The target is a nucleotidyltransferase domain-containing protein from Sphaerotilaceae.

Target sequence: MTAPADEAALAARLSIEPHHLALVRQILARLLPEREVWAFGSRAGGGAHPPKPWSDLDLAVIGAHALTLDEQAALAEAFSESDLPWRVDVVDWATLDEAFRARIAAARLLVLSGSQRSGSR

Starting minibinder: SREEQLAIVDEVFKEGRELFYEALAAIQRLSDAGVDEGEVERIHRRVLAAWKELRDFLRALRRRLEQ

Structure prediction before any mutation:
Amino acid sequence: MTAPADEAALAARLSIEPHHLALVRQILARLLPEREVWAFGSRAGGGAHPPKPWSDLDLAVIGAHALTLDEQAALAEAFSESDLPWRVDVVDWATLDEAFRARIAAARLLVLSGSQRSGSR
Amino acid sequence: SREEQLAIVDEVFKEGRELFYEALAAIQRLSDAGVDEGEVERIHRRVLAAWKELRDFLRALRRRLEQ
């Protein structure tokens, strides 16, 4: 179930095009269907200045268990083979120290909820 | 051989992708150094267009070699 207006609003907040956000979500849902994913960094309001058109999209994959090497490789390949106009940088929440987790949590936007009910309303 | 051709296409794709990412990093350094934002944005658009053209060409070539 898709929520185009919800997607457009999130894309605007991230300073990216809606169809690029849709592609990011499609890749994440295909490769990590059970994972919650947050955007952080400059595109999520975590920097001193607004993001630029070339800014990375920084994503944190949330969960108690680390991503496998195969999952990491598949994500990297899928994003780099996409037509996205910026680098997608994925960090694995399970491997981060508390200070880094706190910085991410303080300025984050929910990209994928980890279920097929990802903000459909 | 077909296998060698596919491997070279895949290598060129990976090399082009990394060069694109390096170019984006360089664009950020120009922006941080205070280069006029209009010029930086124009350079960015040209870099993006070049990478997309190479990427699309390599994808099409790969499909033809697989057939």
């Amino acid at each position: 179930m898709t929520a185009p207006a919800d997607e457009a609003a999130l894309a605007a907040r991230l300073s990216i095009e809606p169809h690029h956000l849709a592609l990011v979500r499609q890749i994440l849902a295909r490769l990590l269907p059970e994972r919650e994913v947050w955007a952080f960094g400059s595109r999520a309001g975590g920097g001193a200045h607004p993001p630029k058109p070339w800014s990375d999209l920084d994503l944190a994959v949330i969960g108690a268990h680390a991503l496998t090497l195969d999952e990491q490789a598949a994500l990297a390949e899928a994003f780099s083979e996409s037509d996205l106009p910026w680098r997608v940088d994925v960090v694995d929440w399970a491997t981060l120290d508390e200070a880094f987790r706190a910085r991410i949590a303080a300025a984050r936007l929910l990209v994928l909820s980890g279920s097929q009910r990802s903000g459909s309303r | 051989s077909r296998e060698e051709q596919l491997a070279i296409v895949d290598e060129v794709f990976k090399e082009g992708r990394e060069l694109f990412y390096e170019a984006l990093a360089a664009i950020q350094r120009l922006s941080d150094a205070g280069v006029d934002e209009g010029e930086v944005e124009r350079i960015h658009r040209r870099v993006l267009a070049a990478w997309k053209e190479l990427r699309d060409f390599l994808r099409a070539l790969r499909r033809r070699l697989e057939q």

All structures and binding effects here are computed, and only experiments could confirm them.

## Mutant 1

Problem: Binder L24, in helix 1, rests against target W54, and R55, in helix 2, grazes target D83. What does L24→P + R55→E do?

Solution: It is predicted to be severely damaging, so the starting design remains the incumbent. No reliable pose emerges. Proline may disrupt the helix, and glutamate may repel D83.

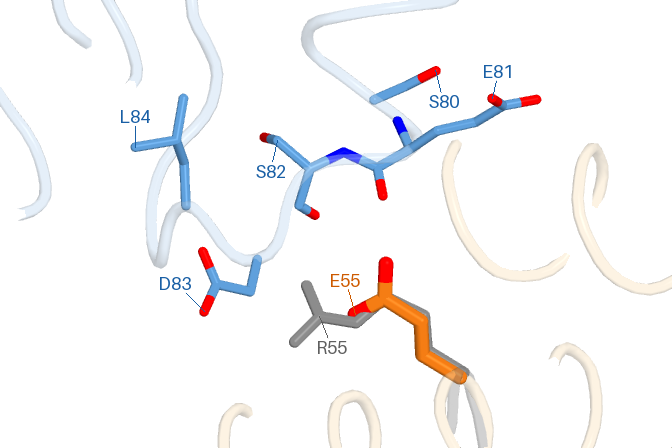
R55→E overlaid on the incumbent's pose near target E81 and D83, with the old side chain gray, the new orange and target residues blue. The close-ups each come from a single predicted structure, whose polar contacts are dashed; the discussion ignores those that don't recur across predictions.

## Mutant 2

Problem: In helix 2, binder K52 has no steady partner, while R59 hydrogen-bonds to target E81's backbone. How does K52→L + R59→I fare?

Solution: The pair is predicted to destabilize the complex greatly and is dropped. Its placement is uncertain, perhaps partly because isoleucine's side chain cannot donate that hydrogen bond.

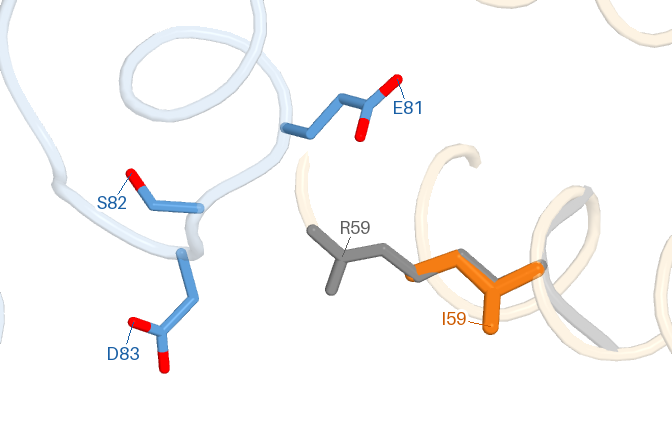
R59→I overlaid on the incumbent's pose near target E81 and D83.

## Mutant 3

Problem: Binder Y21, L24, E37 and R55 meet target R87, W54, K52 and, faintly, D83, respectively. What follows from Y21→H + L24→W + E37→L + R55→V?

Solution: Predicted binding weakens sharply, and the incumbent stays. With four replacements and no dependable pose, the cause is unclear.

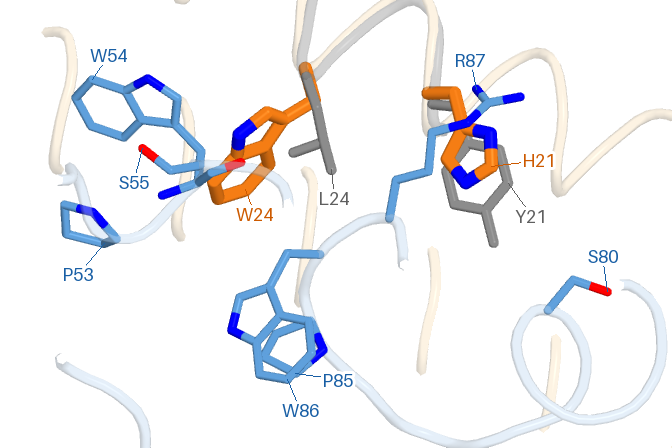
L24→W + Y21→H overlaid on the incumbent's pose near target W54 and R87.

## Mutant 4

Problem: Binder F13, in helix 1, only brushes target E81. Does F13→R matter?

Solution: It is predicted to be tolerated, without displacing the incumbent. Arginine forms salt bridges with target E77 and E81, but binder F20 loses target P85, so gains and losses may cancel.

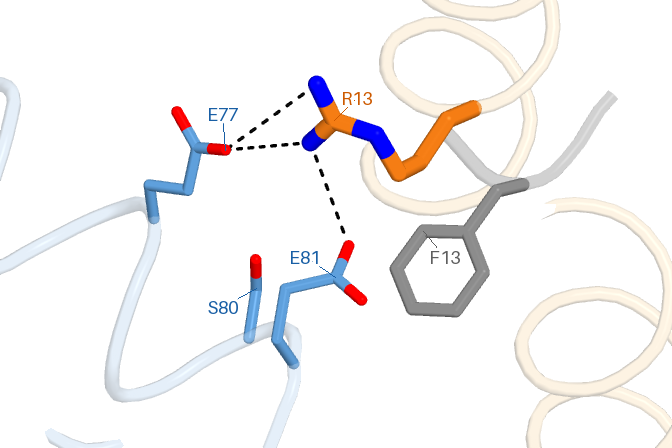
F13→R beside target E77 and E81.

## Mutant 5

Problem: Binder Y21 lies against target R87, while L24, V40 and E41 surround target W54. What about Y21→F + L24→F + V40→Y + E41→Y?

Solution: The set is predicted to be highly damaging and is discarded. Binder F21 reaches target P85, W86 and R87, and binder Y41 hydrogen-bonds to target K52, but the pose shifts. Three added rings may crowd W54.

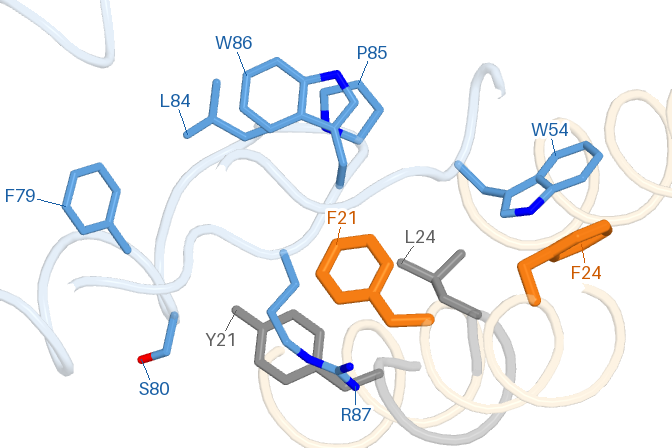
Y21→F + L24→F near target W54, P85, W86 and R87.

## Mutant 6

Problem: Binder L24 touches target W54, E37 pairs with target K52, R55 skims target D83, and R59 bonds to target E81's backbone. What is the effect of L24→V + E37→S + R55→H + R59→K?

Solution: A large destabilization is predicted, leaving the incumbent in place. No convincing pose remains to show which shortened side chain matters.

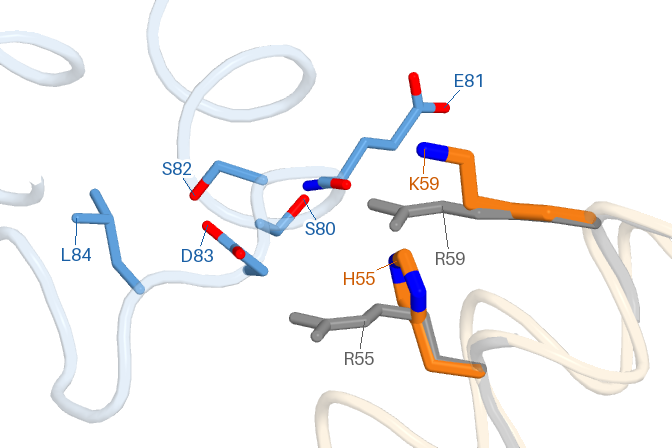
R55→H + R59→K overlaid on the incumbent's pose near target E81 and D83.

## Mutant 7

Problem: Binder F20 and, lightly, L48 contact target P85; Y21 meets target R87; and S31, in helix 1, grazes target K52 and W54. How does F20→M + Y21→E + S31→D + L48→N perform?

Solution: It is predicted to weaken binding greatly and is set aside. Binder D31 gains a salt bridge to target K52 and a hydrogen bond to W54, but binder Q28 loses W54 and M20 hardly reaches P85. The new polar contacts probably cannot repay the lost packing.

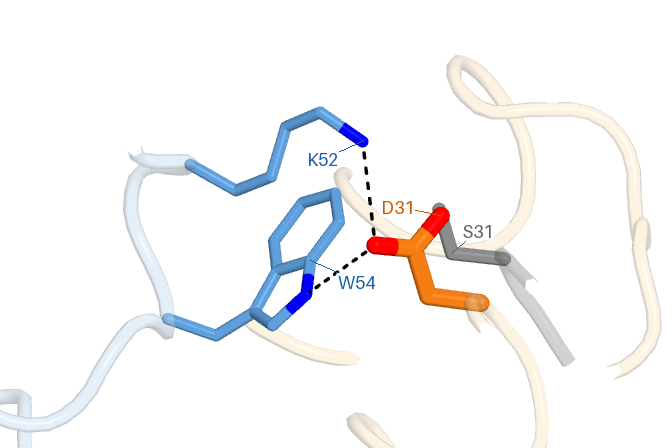
S31→D beside target K52 and W54.

## Mutant 8

Problem: Binder Y21 leans on target R87 from helix 1. What happens with Y21→D alone?

Solution: The replacement is predicted to be damaging and is not kept. Aspartate still touches R87 but forms no salt bridge. A broad ring probably covers arginine better than a short acid does.

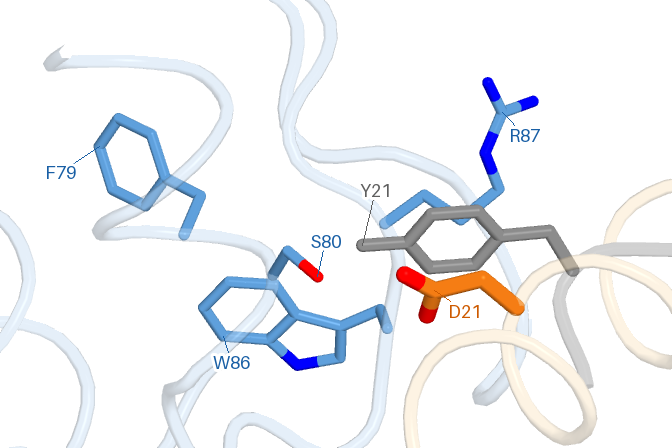
Y21→D near target W86 and R87.

## Mutant 9

Problem: Binder K14 has no lasting contact, F20 rests on target P85, and L24 and V40 flank target W54. What does K14→M + F20→L + L24→I + V40→Y bring?

Solution: The complex is predicted to be far less stable, so the incumbent holds. No trustworthy pose appears; the target's loops may need particular shapes beyond mere hydrophobicity.

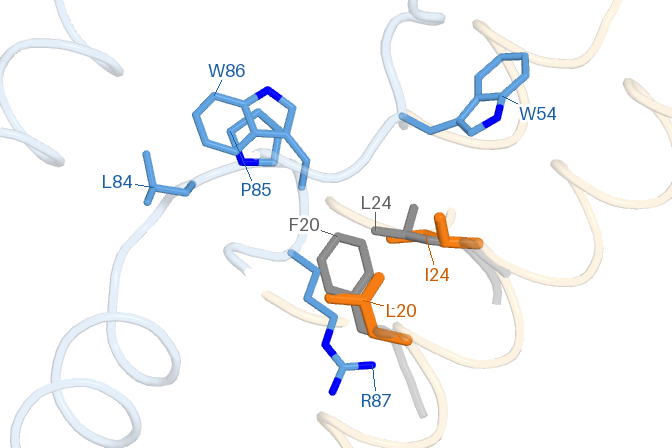
L24→I + F20→L near target W54 and P85.

## Mutant 10

Problem: Binder I27 and E41 contact target W54 from different helices. How does I27→S + E41→Q compare?

Solution: Weaker binding is predicted, and the pair is dropped. Both still touch W54, and Q41 adds target P53, but binder F20 and H44 lose target P85 and P53, respectively. Small, polar serine may shelter the tryptophan poorly.

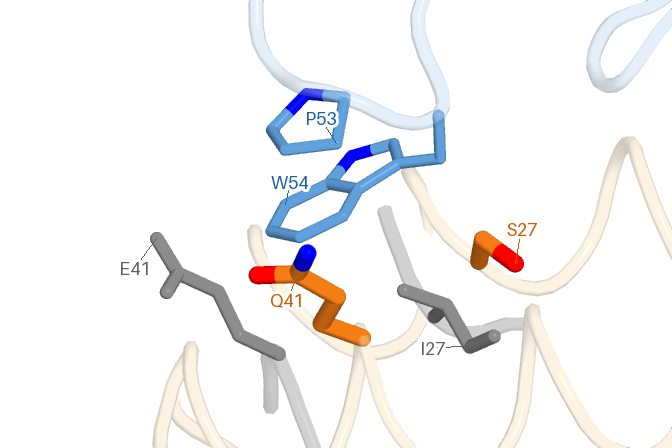
E41→Q + I27→S beside target P53 and W54.

## Mutant 11

Problem: Binder H44, in helix 2, sits against target P53 and W54. What does H44→Y do?

Solution: It is predicted to strengthen binding and becomes the incumbent. Tyrosine keeps both contacts and hydrogen-bonds to the backbones of target P53 and P85. Its longer reach probably lets it tie the two loops together.

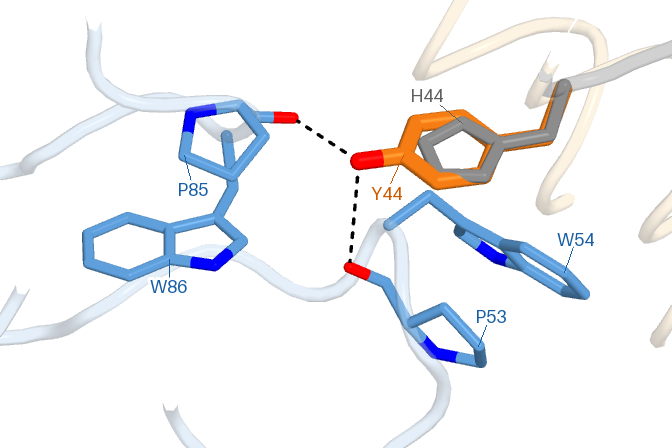
H44→Y among target P53, W54, P85 and W86.

## Mutant 12

Problem: Binder S31 now rests against target W54. What comes of S31→F?

Solution: This is predicted to destabilize the complex, so the incumbent stays. The ring contacts target K52 and W54, while binder L24 loses target W86, a possible cost of the added bulk.

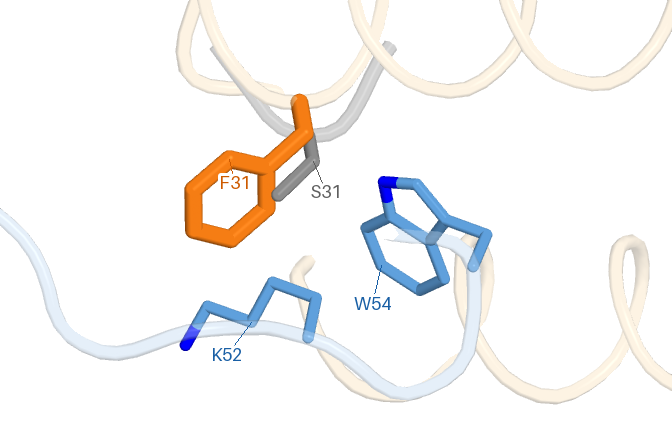
S31→F beside target K52 and W54.

## Mutant 13

Problem: Binder E37, in helix 2, forms a salt bridge with target K52. How does the charge reversal E37→R fare?

Solution: It is predicted to be about neutral and is not adopted. Arginine lies against K52 despite their like charges, suggesting that the salt bridge contributes little.

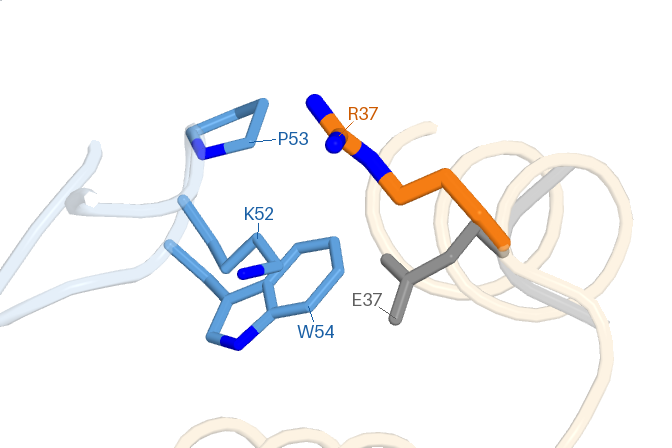
E37→R near target K52, P53 and W54.

## Mutant 14

Problem: Binder F20, in helix 1, covers target P85. What is the effect of F20→L?

Solution: Binding is predicted to weaken, and F20 is retained. Leucine makes no steady target contact, probably lacking the reach and flat face that suit an aromatic ring to proline.

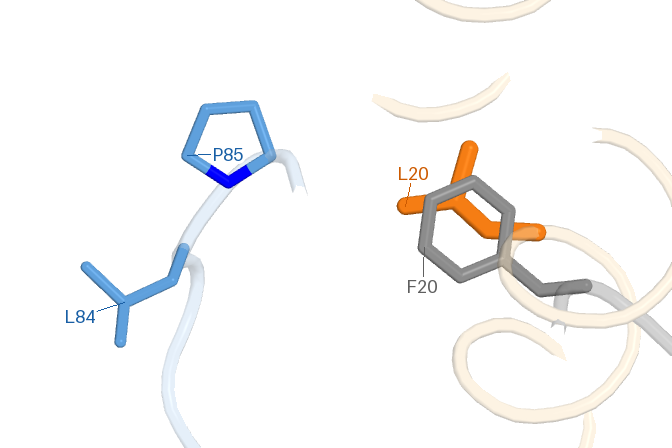
F20→L near target L84 and P85.

## Mutant 15

Problem: Binder Y21 touches target R87, and Y44 links target P53, W54 and P85. What follows from Y21→E + Y44→M?

Solution: The pair is predicted to be very damaging and is discarded. No credible pose is found. Two rings are gone, and methionine cannot replace tyrosine's hydroxyl, so both replacements may contribute.

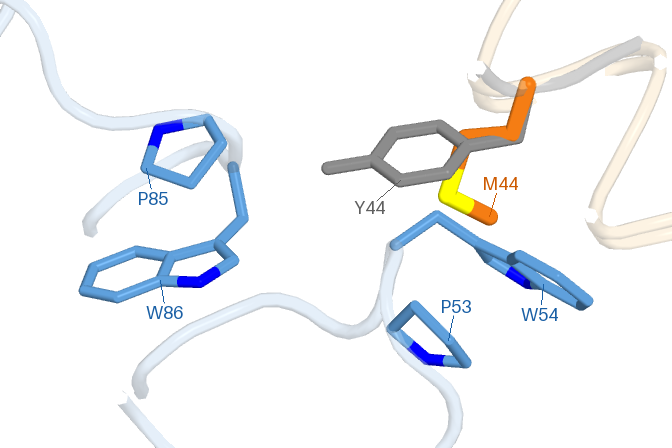
Y44→M overlaid on the incumbent's pose near target P53, W54 and P85.

## Mutant 16

Problem: Binder S31 touches target W54, while the binder's own K52 has no steady partner. What does S31→F + K52→T do?

Solution: The combination is predicted to stabilize the complex and becomes the incumbent. F31 again contacts target K52 and W54, and binder E37 adds packing against that lysine. Since S31→F alone is unfavorable, K52→T makes the difference here. Threonine has no steady target contact, so its role is unexplained.

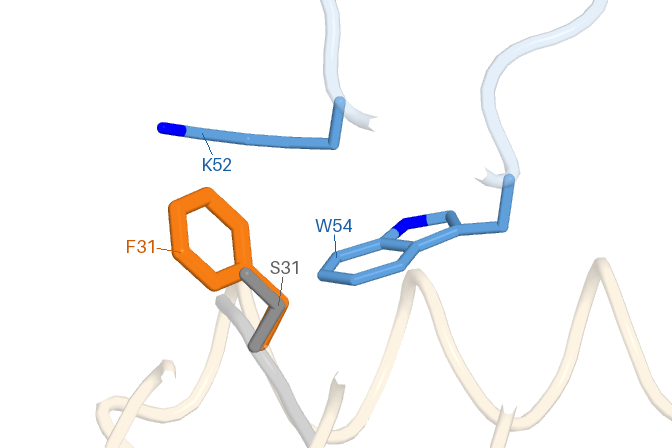
S31→F beside target K52 and W54.

## Mutant 17

Problem: Binder F13 rests on target E81, while R59 bonds to E81's backbone and pairs with target D83. How does F13→Y + R59→D perform?

Solution: Reduced binding is predicted, and the incumbent stands. Y13 hydrogen-bonds to D83, but D59 has no steady contact. An acid probably suits this acidic patch poorly.

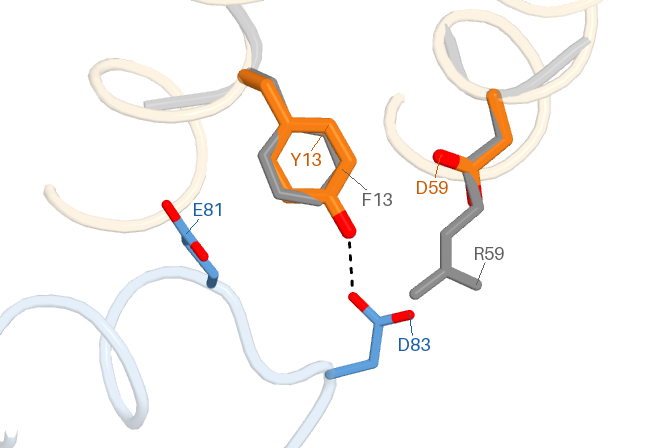
R59→D + F13→Y near target E81 and D83, with the old binder overlaid on the new pose.

## Mutant 18

Problem: Binder F13 touches target E81, R17 hydrogen-bonds to target S80, A26 has no steady partner, and R59 engages target E81 and D83. What about F13→L + R17→I + A26→D + R59→K?

Solution: The set is predicted to be advantageous and becomes the incumbent. I17 rests on S80, K59 keeps both of arginine's interactions, and L13 and D26 make no steady contact. Binder R62 gains a salt bridge to E81, which may help, although binder D56 now lies near the like-charged D83. No single replacement can be credited.

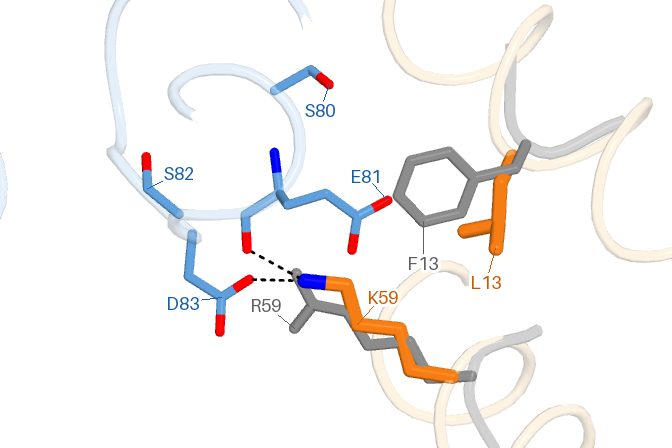
R59→K + F13→L near target S80, E81 and D83.

## What the predictions favor

Mutant 18 is the best design overall, predicted to bind far better than the start. It carries F13→L + R17→I + A26→D + S31→F + H44→Y + K52→T + R59→K.

Final sequence: SREEQLAIVDEVLKEGIELFYEALADIQRLFDAGVDEGEVERIYRRVLAAWTELRDFLKALRRRLEQ

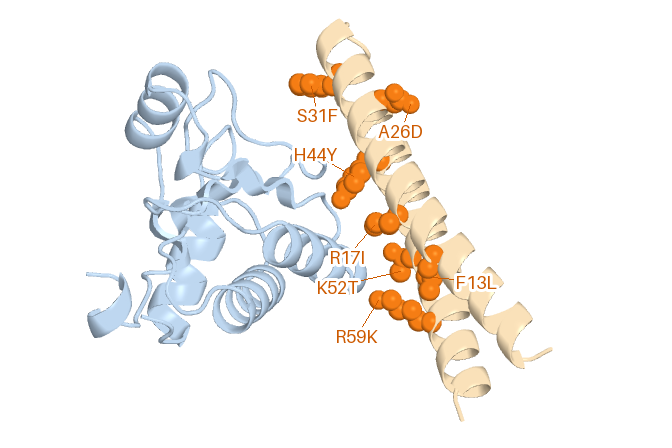
The final complex, with the target pale blue, the binder pale orange and changed side chains as orange spheres.

The predictions favor aromatic side chains against the target's loops: binder F20 on target P85, Y21 on target R87, and Y44 bonding to the backbones of target P53 and P85. Target W54 is enclosed by binder I27, Q28, F31, V40, E41 and Y44, with binder L24 on target W86. F31 is favorable only alongside binder T52.

Target E81 and D83 appear to suit positive side chains at binder positions 55, 59 and 62, while charge at binder 37 matters little. The predictions discourage leucine at binder 20 and aspartate at 21. Less certainly, because these come with other replacements, they also discourage proline in helix 1, serine at 27, acids at 55 or 59, and several new rings at once around target W54.